The starting design was an antibody Fv, with a heavy chain (HC) and a light chain (LC), directed at a bacterial HTH cro/C1-type domain-containing protein. All structures and binding outcomes here were computed, not measured. Numbering runs sequentially along each chain.

Target: MTREIPLDTPGEILAEEWLGPMGITQYALAKAIDVPARRINEIVQGKRAITADTAVRLGAFFGVDPQSWMNLQTHYDTEQAREKLGDRLIQIRRNGVANESIASLR

Starting design: VH: QVQLVQSGAEVKKPGASVKVSCKASGYDFTKNDMHWVRQAPGQGLEWIGEFILSTGKPNYNEKFKSKATMTVDTSTNTAYMELSSLRSEDTAVYYCASLDLSSTSSGFDYWGQGTLVTVSS VL: DIQMTQSPSSLSASVGDRVTITCSASSSRYILYWYQQKPGKAPKLLIYDIDSLESGVPSRFSGSGSGTDYTFTISSLQPEDIATYYCQQYEDDIDTFGQGTKVEIK

A model of the two together, with the target as the first chain:
Amino acid sequence: MTREIPLDTPGEILAEEWLGPMGITQYALAKAIDVPARRINEIVQGKRAITADTAVRLGAFFGVDPQSWMNLQTHYDTEQAREKLGDRLIQIRRNGVANESIASLR
Amino acid sequence: QVQLVQSGAEVKKPGASVKVSCKASGYDFTKNDMHWVRQAPGQGLEWIGEFILSTGKPNYNEKFKSKATMTVDTSTNTAYMELSSLRSEDTAVYYCASLDLSSTSSGFDYWGQGTLVTVSS
Amino acid sequence: DIQMTQSPSSLSASVGDRVTITCSASSSRYILYWYQQKPGKAPKLLIYDIDSLESGVPSRFSGSGSGTDYTFTISSLQPEDIATYYCQQYEDDIDTFGQGTKVEIK
Repeated sequence: MTREIPLDTPGEILAEEWLGPMGITQYALAKAIDVPARRINEIVQGKRAITADTAVRLGAFFGVDPQSWMNLQTHYDTEQAREKLGDRLIQIRRNGVANESIASLR
Repeated sequence: QVQLVQSGAEVKKPGASVKVSCKASGYDFTKNDMHWVRQAPGQGLEWIGEFILSTGKPNYNEKFKSKATMTVDTSTNTAYMELSSLRSEDTAVYYCASLDLSSTSSGFDYWGQGTLVTVSS
Repeated sequence: DIQMTQSPSSLSASVGDRVTITCSASSSRYILYWYQQKPGKAPKLLIYDIDSLESGVPSRFSGSGSGTDYTFTISSLQPEDIATYYCQQYEDDIDTFGQGTKVEIK
């Protein structure tokens, strides 16, 4: 139901799986991709989402498809939304088209 | 064009509470955090804390953790800061401030006009 | 414990003088700002990321430094530069301002 271990943020993945192993500082990354250092720091701290602009810059820098960064962010956001909605999703599903309740909405 | 418009000046007695509002326009409110800074008369700037829009949680300077309560209403793009158990040393101008890291600029680019809160017997 | 020590607390200089203000941090910084505040007004950002000039800020303003020591310079003081100047850092999700330096014209 609720997650006992919090899902890693895309920023934690950036820091732990990319920056750390490559010996790249947040400051060096920020300068290399031409963004404010605070943007990178807030992403790593989990305070800021990876936007399409940031994803394209990271993709160019690391030599990977920008969509990989967007997929990490989208997955995180979807799971956070799922947890926030909780039991409301059960009610929405009961009203959904798969349960043939659509006639009562007309 | 970004604007932060704050509620008007308040005069309070010691022990009372006050709630300052900050209405944002001209940017996506849900993508930037809202910060609060105070300045006592003749004194320097003091960071109180922020409301982190992406997590829905406040982050307080330890000095203000028992004094300030920060909330937002995303339906009206308005941030709030409530100060409790007011004392005379809480007399200050209170600013809301935001930074837009989607541009090349990264500091507190946008400031409200300030709200003077006066606490006197 | 994050601390910023700004000096001097005040100074007087003549029009055309070079003015230098320093900030010392308790540990190394790269997310560091300089602000100008005139009486009755909100602060105005001049410099971000130690040495990057905000758009529309005159080129006589500059910043430098590394490690724990940072310098703000006005290369040729103008009458409109009468203000209080603040350094500010961001580290570990905490913003901290220096005490301020009041700049006056002789």

The Fv sat over the target's helix around R38 and its neighboring loops. Target R38 lay against HC L99, HC L101, LC I31 and LC Y90, and formed a salt bridge with LC D95. Target K47 paired with HC E50 and LC D93, while CDR-H3 reached P36 and R39. Each mutant was compared with the reference, the best design so far, initially this one.

## HC L101Y and LC Y90R

Together, HC L101Y and LC Y90R were predicted to weaken binding sharply. HC L101 had nestled among target P36, R38, R39 and R48, while LC Y90 had touched R38 and E42 and hydrogen-bonded to K47. The mutant could not be placed reliably. Crowding by tyrosine or repulsion of arginine by this basic surface could be responsible.

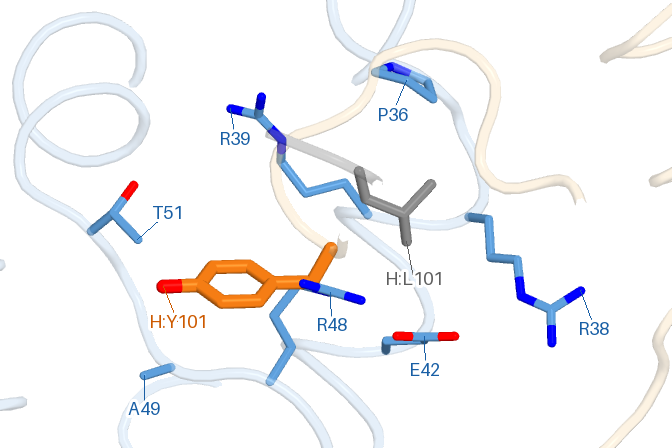
HC L101Y laid onto the earlier pose near R38, R39 and R48, with the old side chain gray, the new one orange and target residues blue. Dashes in these pictures mark polar contacts in a single prediction; the text goes by what most predictions agree on, which may be fewer bonds.

## HC L99Y

Predicted affinity fell with HC L99Y. Like leucine, this CDR-H3 tyrosine rested against target R38, and it added hydrogen bonds to R38, E42 and R48. However, HC L101 lost contact with R38 and R39, and HC S102 lost its backbone hydrogen bond to R39. The bulkier ring probably disturbed more than it contributed.

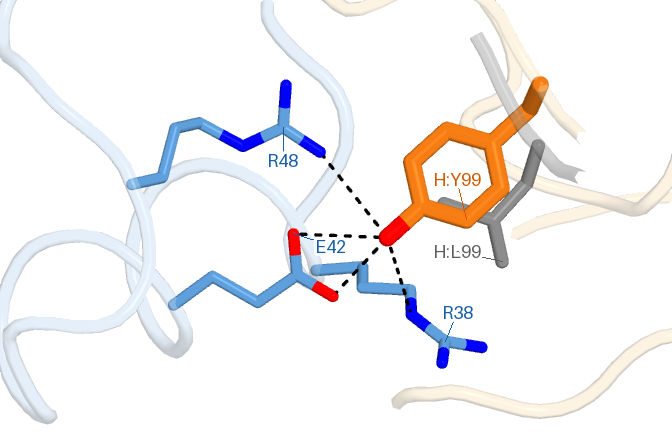
HC L99Y with target R38, E42 and R48.

## HC T104E

HC T104E left predicted affinity essentially unchanged. Both side chains only grazed target P36, so the new charge found no partner. Hydrogen bonds from HC S102 to target R39 and from LC Y30 to Q26 disappeared without evident cost.

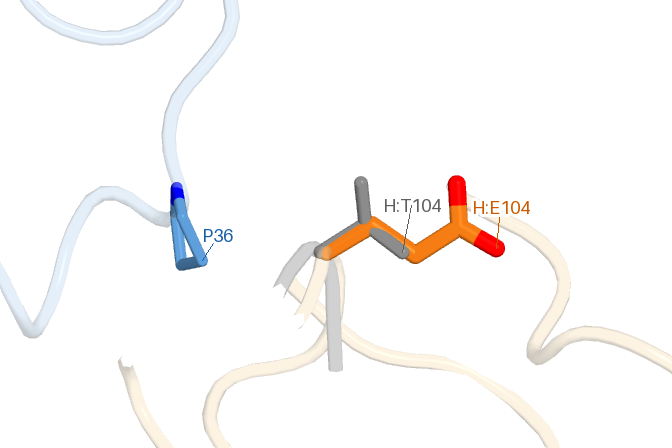
HC T104E with target P36.

## LC S52G and LC D93E

Combining LC S52G with LC D93E made little difference to predicted binding. Glycine gave up a marginal contact with target K31. The longer acid in CDR-L3 lost the salt bridge to K47 and merely brushed Q45, suggesting that this bridge was dispensable here.

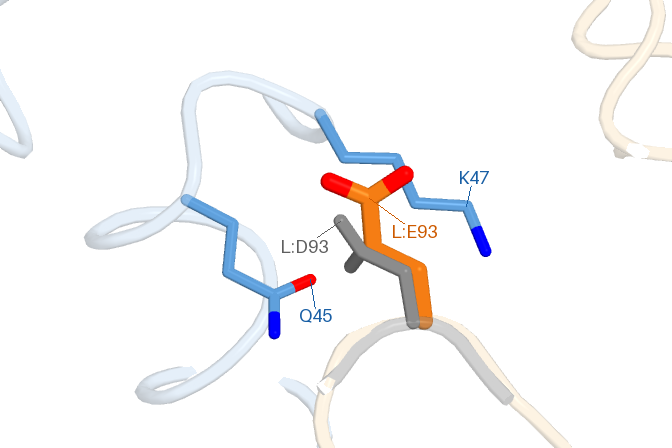
LC D93E with target Q45 and K47.

## LC Y90R and LC D93L

With LC Y90R and LC D93L, predicted affinity dropped steeply. Both original residues had engaged target K47, and the mutant yielded no trustworthy model of the complex. Trading an aromatic ring for a positive charge while removing an acid plausibly suited the area around R38 and K47 poorly. LC Y90R was common to both steep losses so far, but was never tested alone.

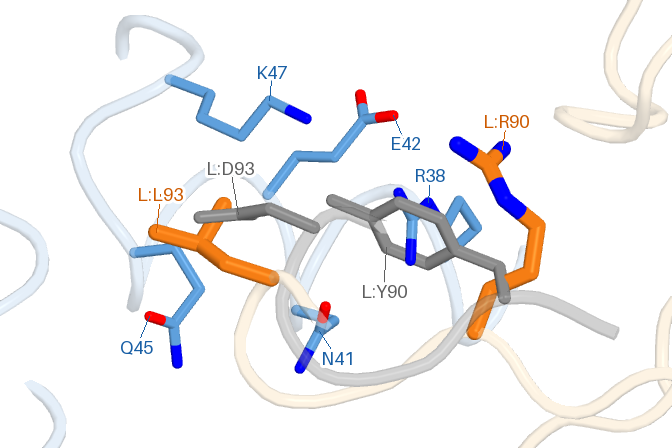
LC Y90R and LC D93L with target R38, E42 and K47.

## LC D51Q and LC D95E

The pair LC D51Q and LC D95E was predicted to weaken binding. LC position 51 stayed at the fringe near target K31, and glutamate at 95 kept the salt bridge to R38. Elsewhere, HC L101 and S102 lost contacts with R39. The longer acid may have shifted the fit, although the removed charge at 51 could also have mattered.

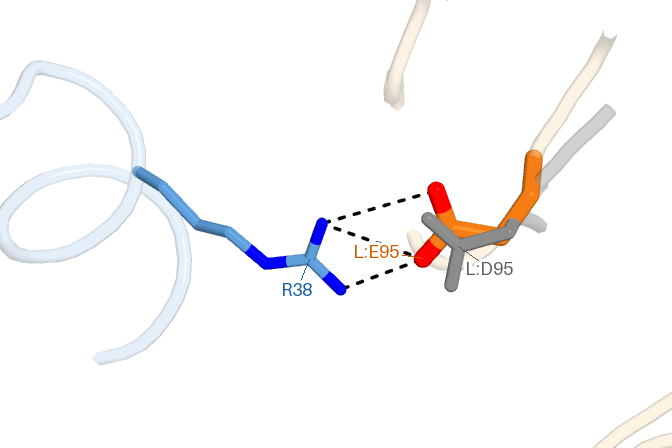
LC D95E with target R38.

## HC S103D and LC D51W

Predicted affinity held steady with HC S103D and LC D51W. The aspartate made a backbone hydrogen bond to target R39 but no salt bridge, and the tryptophan only skimmed Y27. Meanwhile, HC L101 lost its contact with R39, so gains and losses may have cancelled.

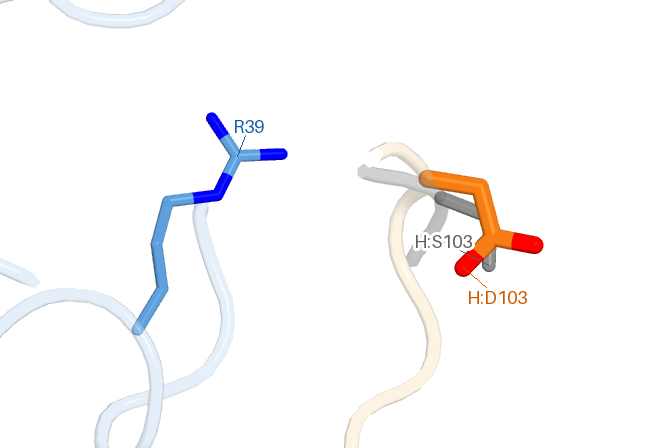
HC S103D with target R39.

## HC S102G

HC S102G had no appreciable effect on predicted binding. The hydrogen bond to target R39 came from the binder's backbone and survived in glycine, implying that the serine side chain had added little.

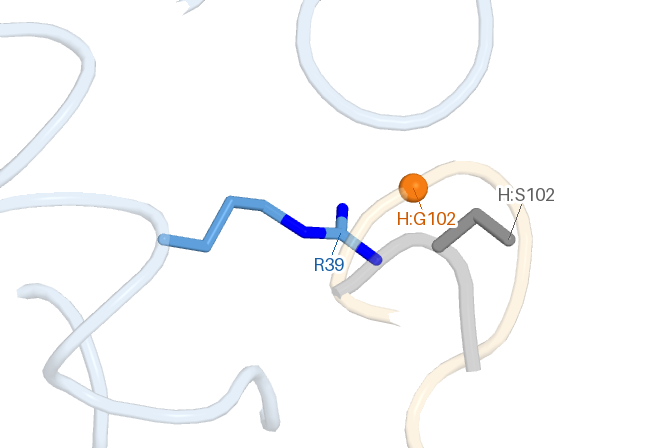
HC S102G with target R39.

## HC K31S

For HC K31S, in CDR-H1, predicted affinity stayed about level. Lysine had scarcely reached target R48, whereas serine formed a backbone hydrogen bond to it. LC S52 also gained a hydrogen bond to the target's K31, but these peripheral additions apparently counted for little.

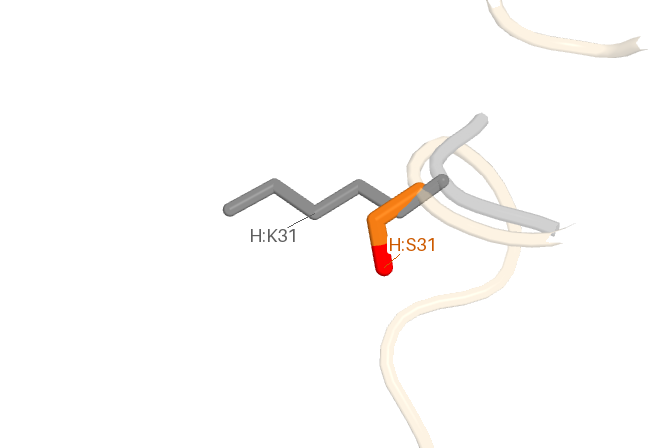
HC K31S, with no target residue close enough to be drawn.

## HC S102E

HC S102E was predicted to strengthen binding. Glutamate kept the backbone hydrogen bond to target R39, added a salt bridge to it, and both touched and hydrogen-bonded to T51. This longer reach seemingly outweighed the nearby negative charge of target D53 and a lost hydrogen bond from HC S54 to K47. The mutant became the reference.

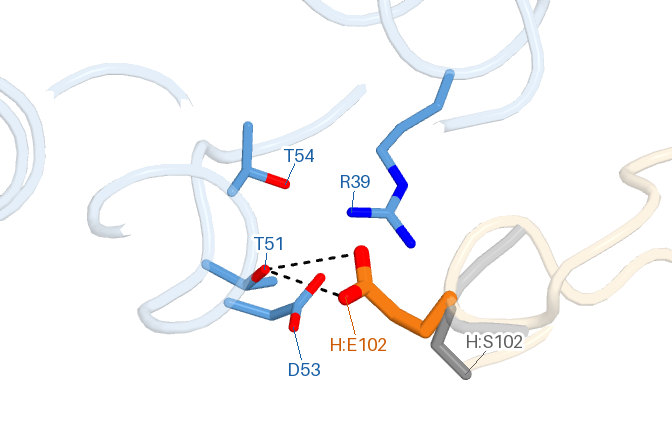
HC S102E with target R39, T51 and D53.

## HC L101I

Against the new reference, HC L101I left predicted affinity much the same. Isoleucine lay against target R38, R39, E42 and R48 as leucine had, but lacked its backbone hydrogen bond to R39. HC E102 lost its salt bridge and also its proximity to target D53, perhaps an even trade. The substitution was not retained at this point.

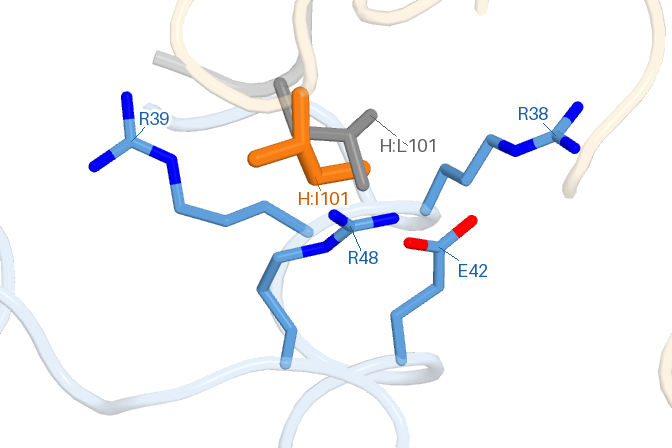
HC L101I with target R38, R39, E42 and R48.

## HC E102L and LC Y30I

Predicted affinity decreased when HC E102L was paired with LC Y30I. Leucine preserved only the backbone hydrogen bond to target R39. In CDR-L1, tyrosine had covered Y27 and A37 and hydrogen-bonded to Q26 and N41, whereas the smaller isoleucine made no lasting contact. Either loss could account for the decline.

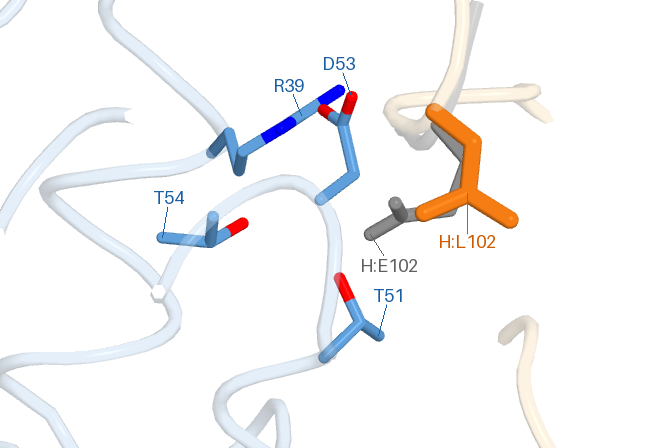
HC E102L with target R39, T51 and D53.

## HC S105T

Predicted binding was largely indifferent to HC S105T. Serine had been at the edge of target P36, and threonine only brushed P36 and D34. Its extra methyl group seemed to find little surface to cover.

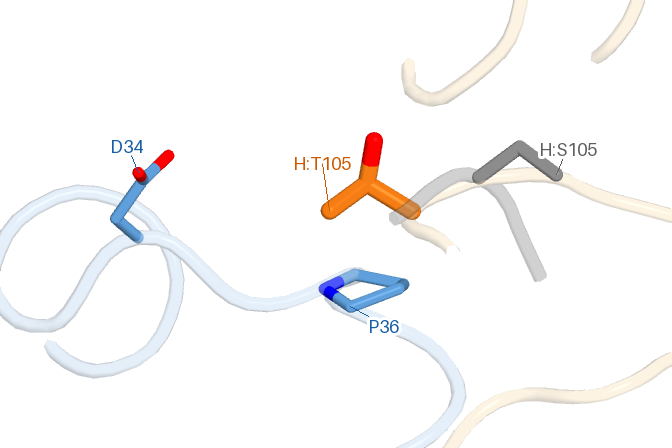
HC S105T with target D34 and P36.

## HC E102N and LC I31D

HC E102N with LC I31D was predicted to weaken binding greatly. The shorter, neutral asparagine kept only faint contact with target R39, R48 and T51. Aspartate hydrogen-bonded to the backbone of A37 but gave up isoleucine's snug fit against A37, R38 and N41, and neighboring LC Y30 lost its hold on Q26 and A37. Placing a charge at this hydrophobic contact was probably costly, though the substitutions were not separated.

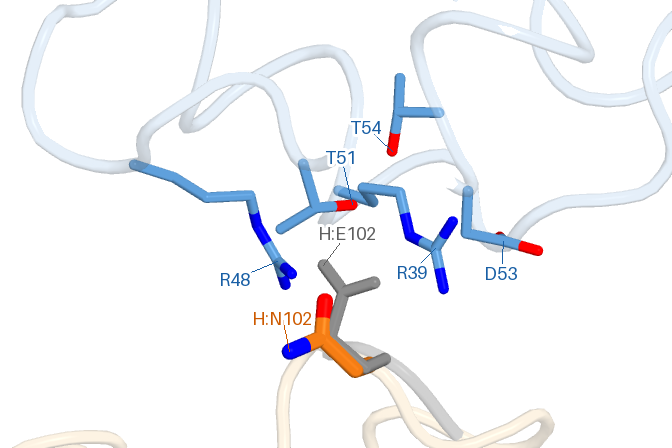
HC E102N with target R39, R48 and T51.

## HC L101I and HC S106A

Predicted affinity rose with HC L101I and HC S106A. Isoleucine again met target R38, R39, E42 and R48, alanine kept serine's contacts with P36 and R38, and LC D93 settled against K47. Since HC L101I alone had been neutral, the gain pointed to HC S106A, by itself or in combination. A methyl group may suit the proline ring better than a hydroxyl does. Both substitutions entered the reference.

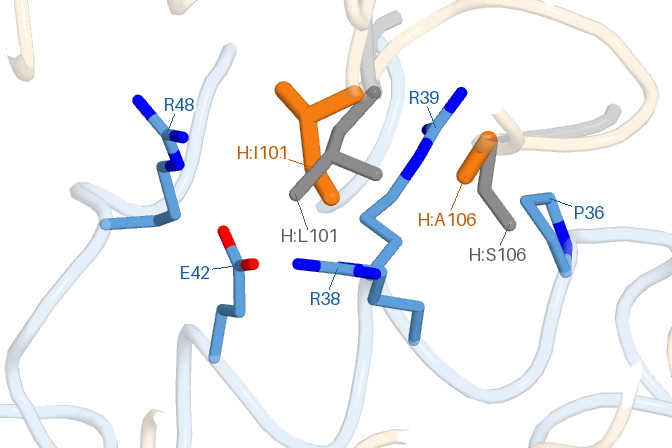
HC L101I and HC S106A with target P36, R38, R39, E42 and R48.

## HC L99M

HC L99M produced no clear change in predicted affinity. Methionine leaned on target R38 just as leucine had. A flexible aliphatic chain apparently fitted where the tyrosine ring had been disruptive.

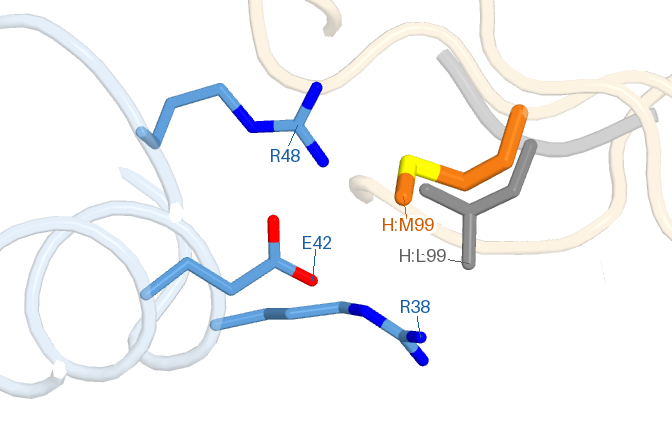
HC L99M with target R38, E42 and R48.

## The resulting design and the target's preferences

The best design carried HC L101I, S102E and S106A. Its predicted affinity was far above that of the start, and its interface was modeled with confidence.

Final design: VH: QVQLVQSGAEVKKPGASVKVSCKASGYDFTKNDMHWVRQAPGQGLEWIGEFILSTGKPNYNEKFKSKATMTVDTSTNTAYMELSSLRSEDTAVYYCASLDIESTSAGFDYWGQGTLVTVSS VL: DIQMTQSPSSLSASVGDRVTITCSASSSRYILYWYQQKPGKAPKLLIYDIDSLESGVPSRFSGSGSGTDYTFTISSLQPEDIATYYCQQYEDDIDTFGQGTKVEIK

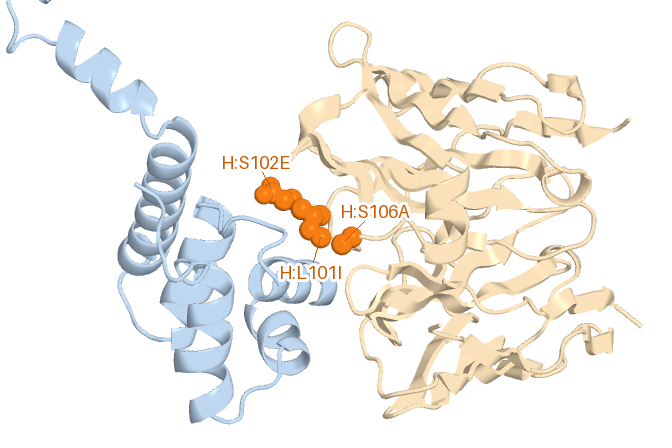
The whole final complex, with the target pale blue, the binder pale orange and side chains that differ from the start as orange spheres.

The predictions favored surrounding target R38 with largely nonpolar side chains: leucine or methionine at HC 99, isoleucine or leucine at HC 101, alanine at HC 106 (as tested alongside I101), and the original LC I31 and Y90. LC Y30 covered target Y27 and A37 beside this core.

Acids complemented the basic surface, with LC D95 at target R38 and HC E50 and LC D93 at K47. Glutamate was favored at HC 102, although it showed only its backbone hydrogen bond to R39 in the final model, so the salt bridge remained an uncertain explanation.

The predictions argued against tyrosine at HC 99 and gave little reward for the substitutions tried at HC 31 and 103 to 105. On the weaker evidence of paired substitutions, they also discouraged arginine at LC 90, tyrosine at HC 101, aspartate at LC 31, a longer acid at LC 95, and giving up LC Y30 or HC E102.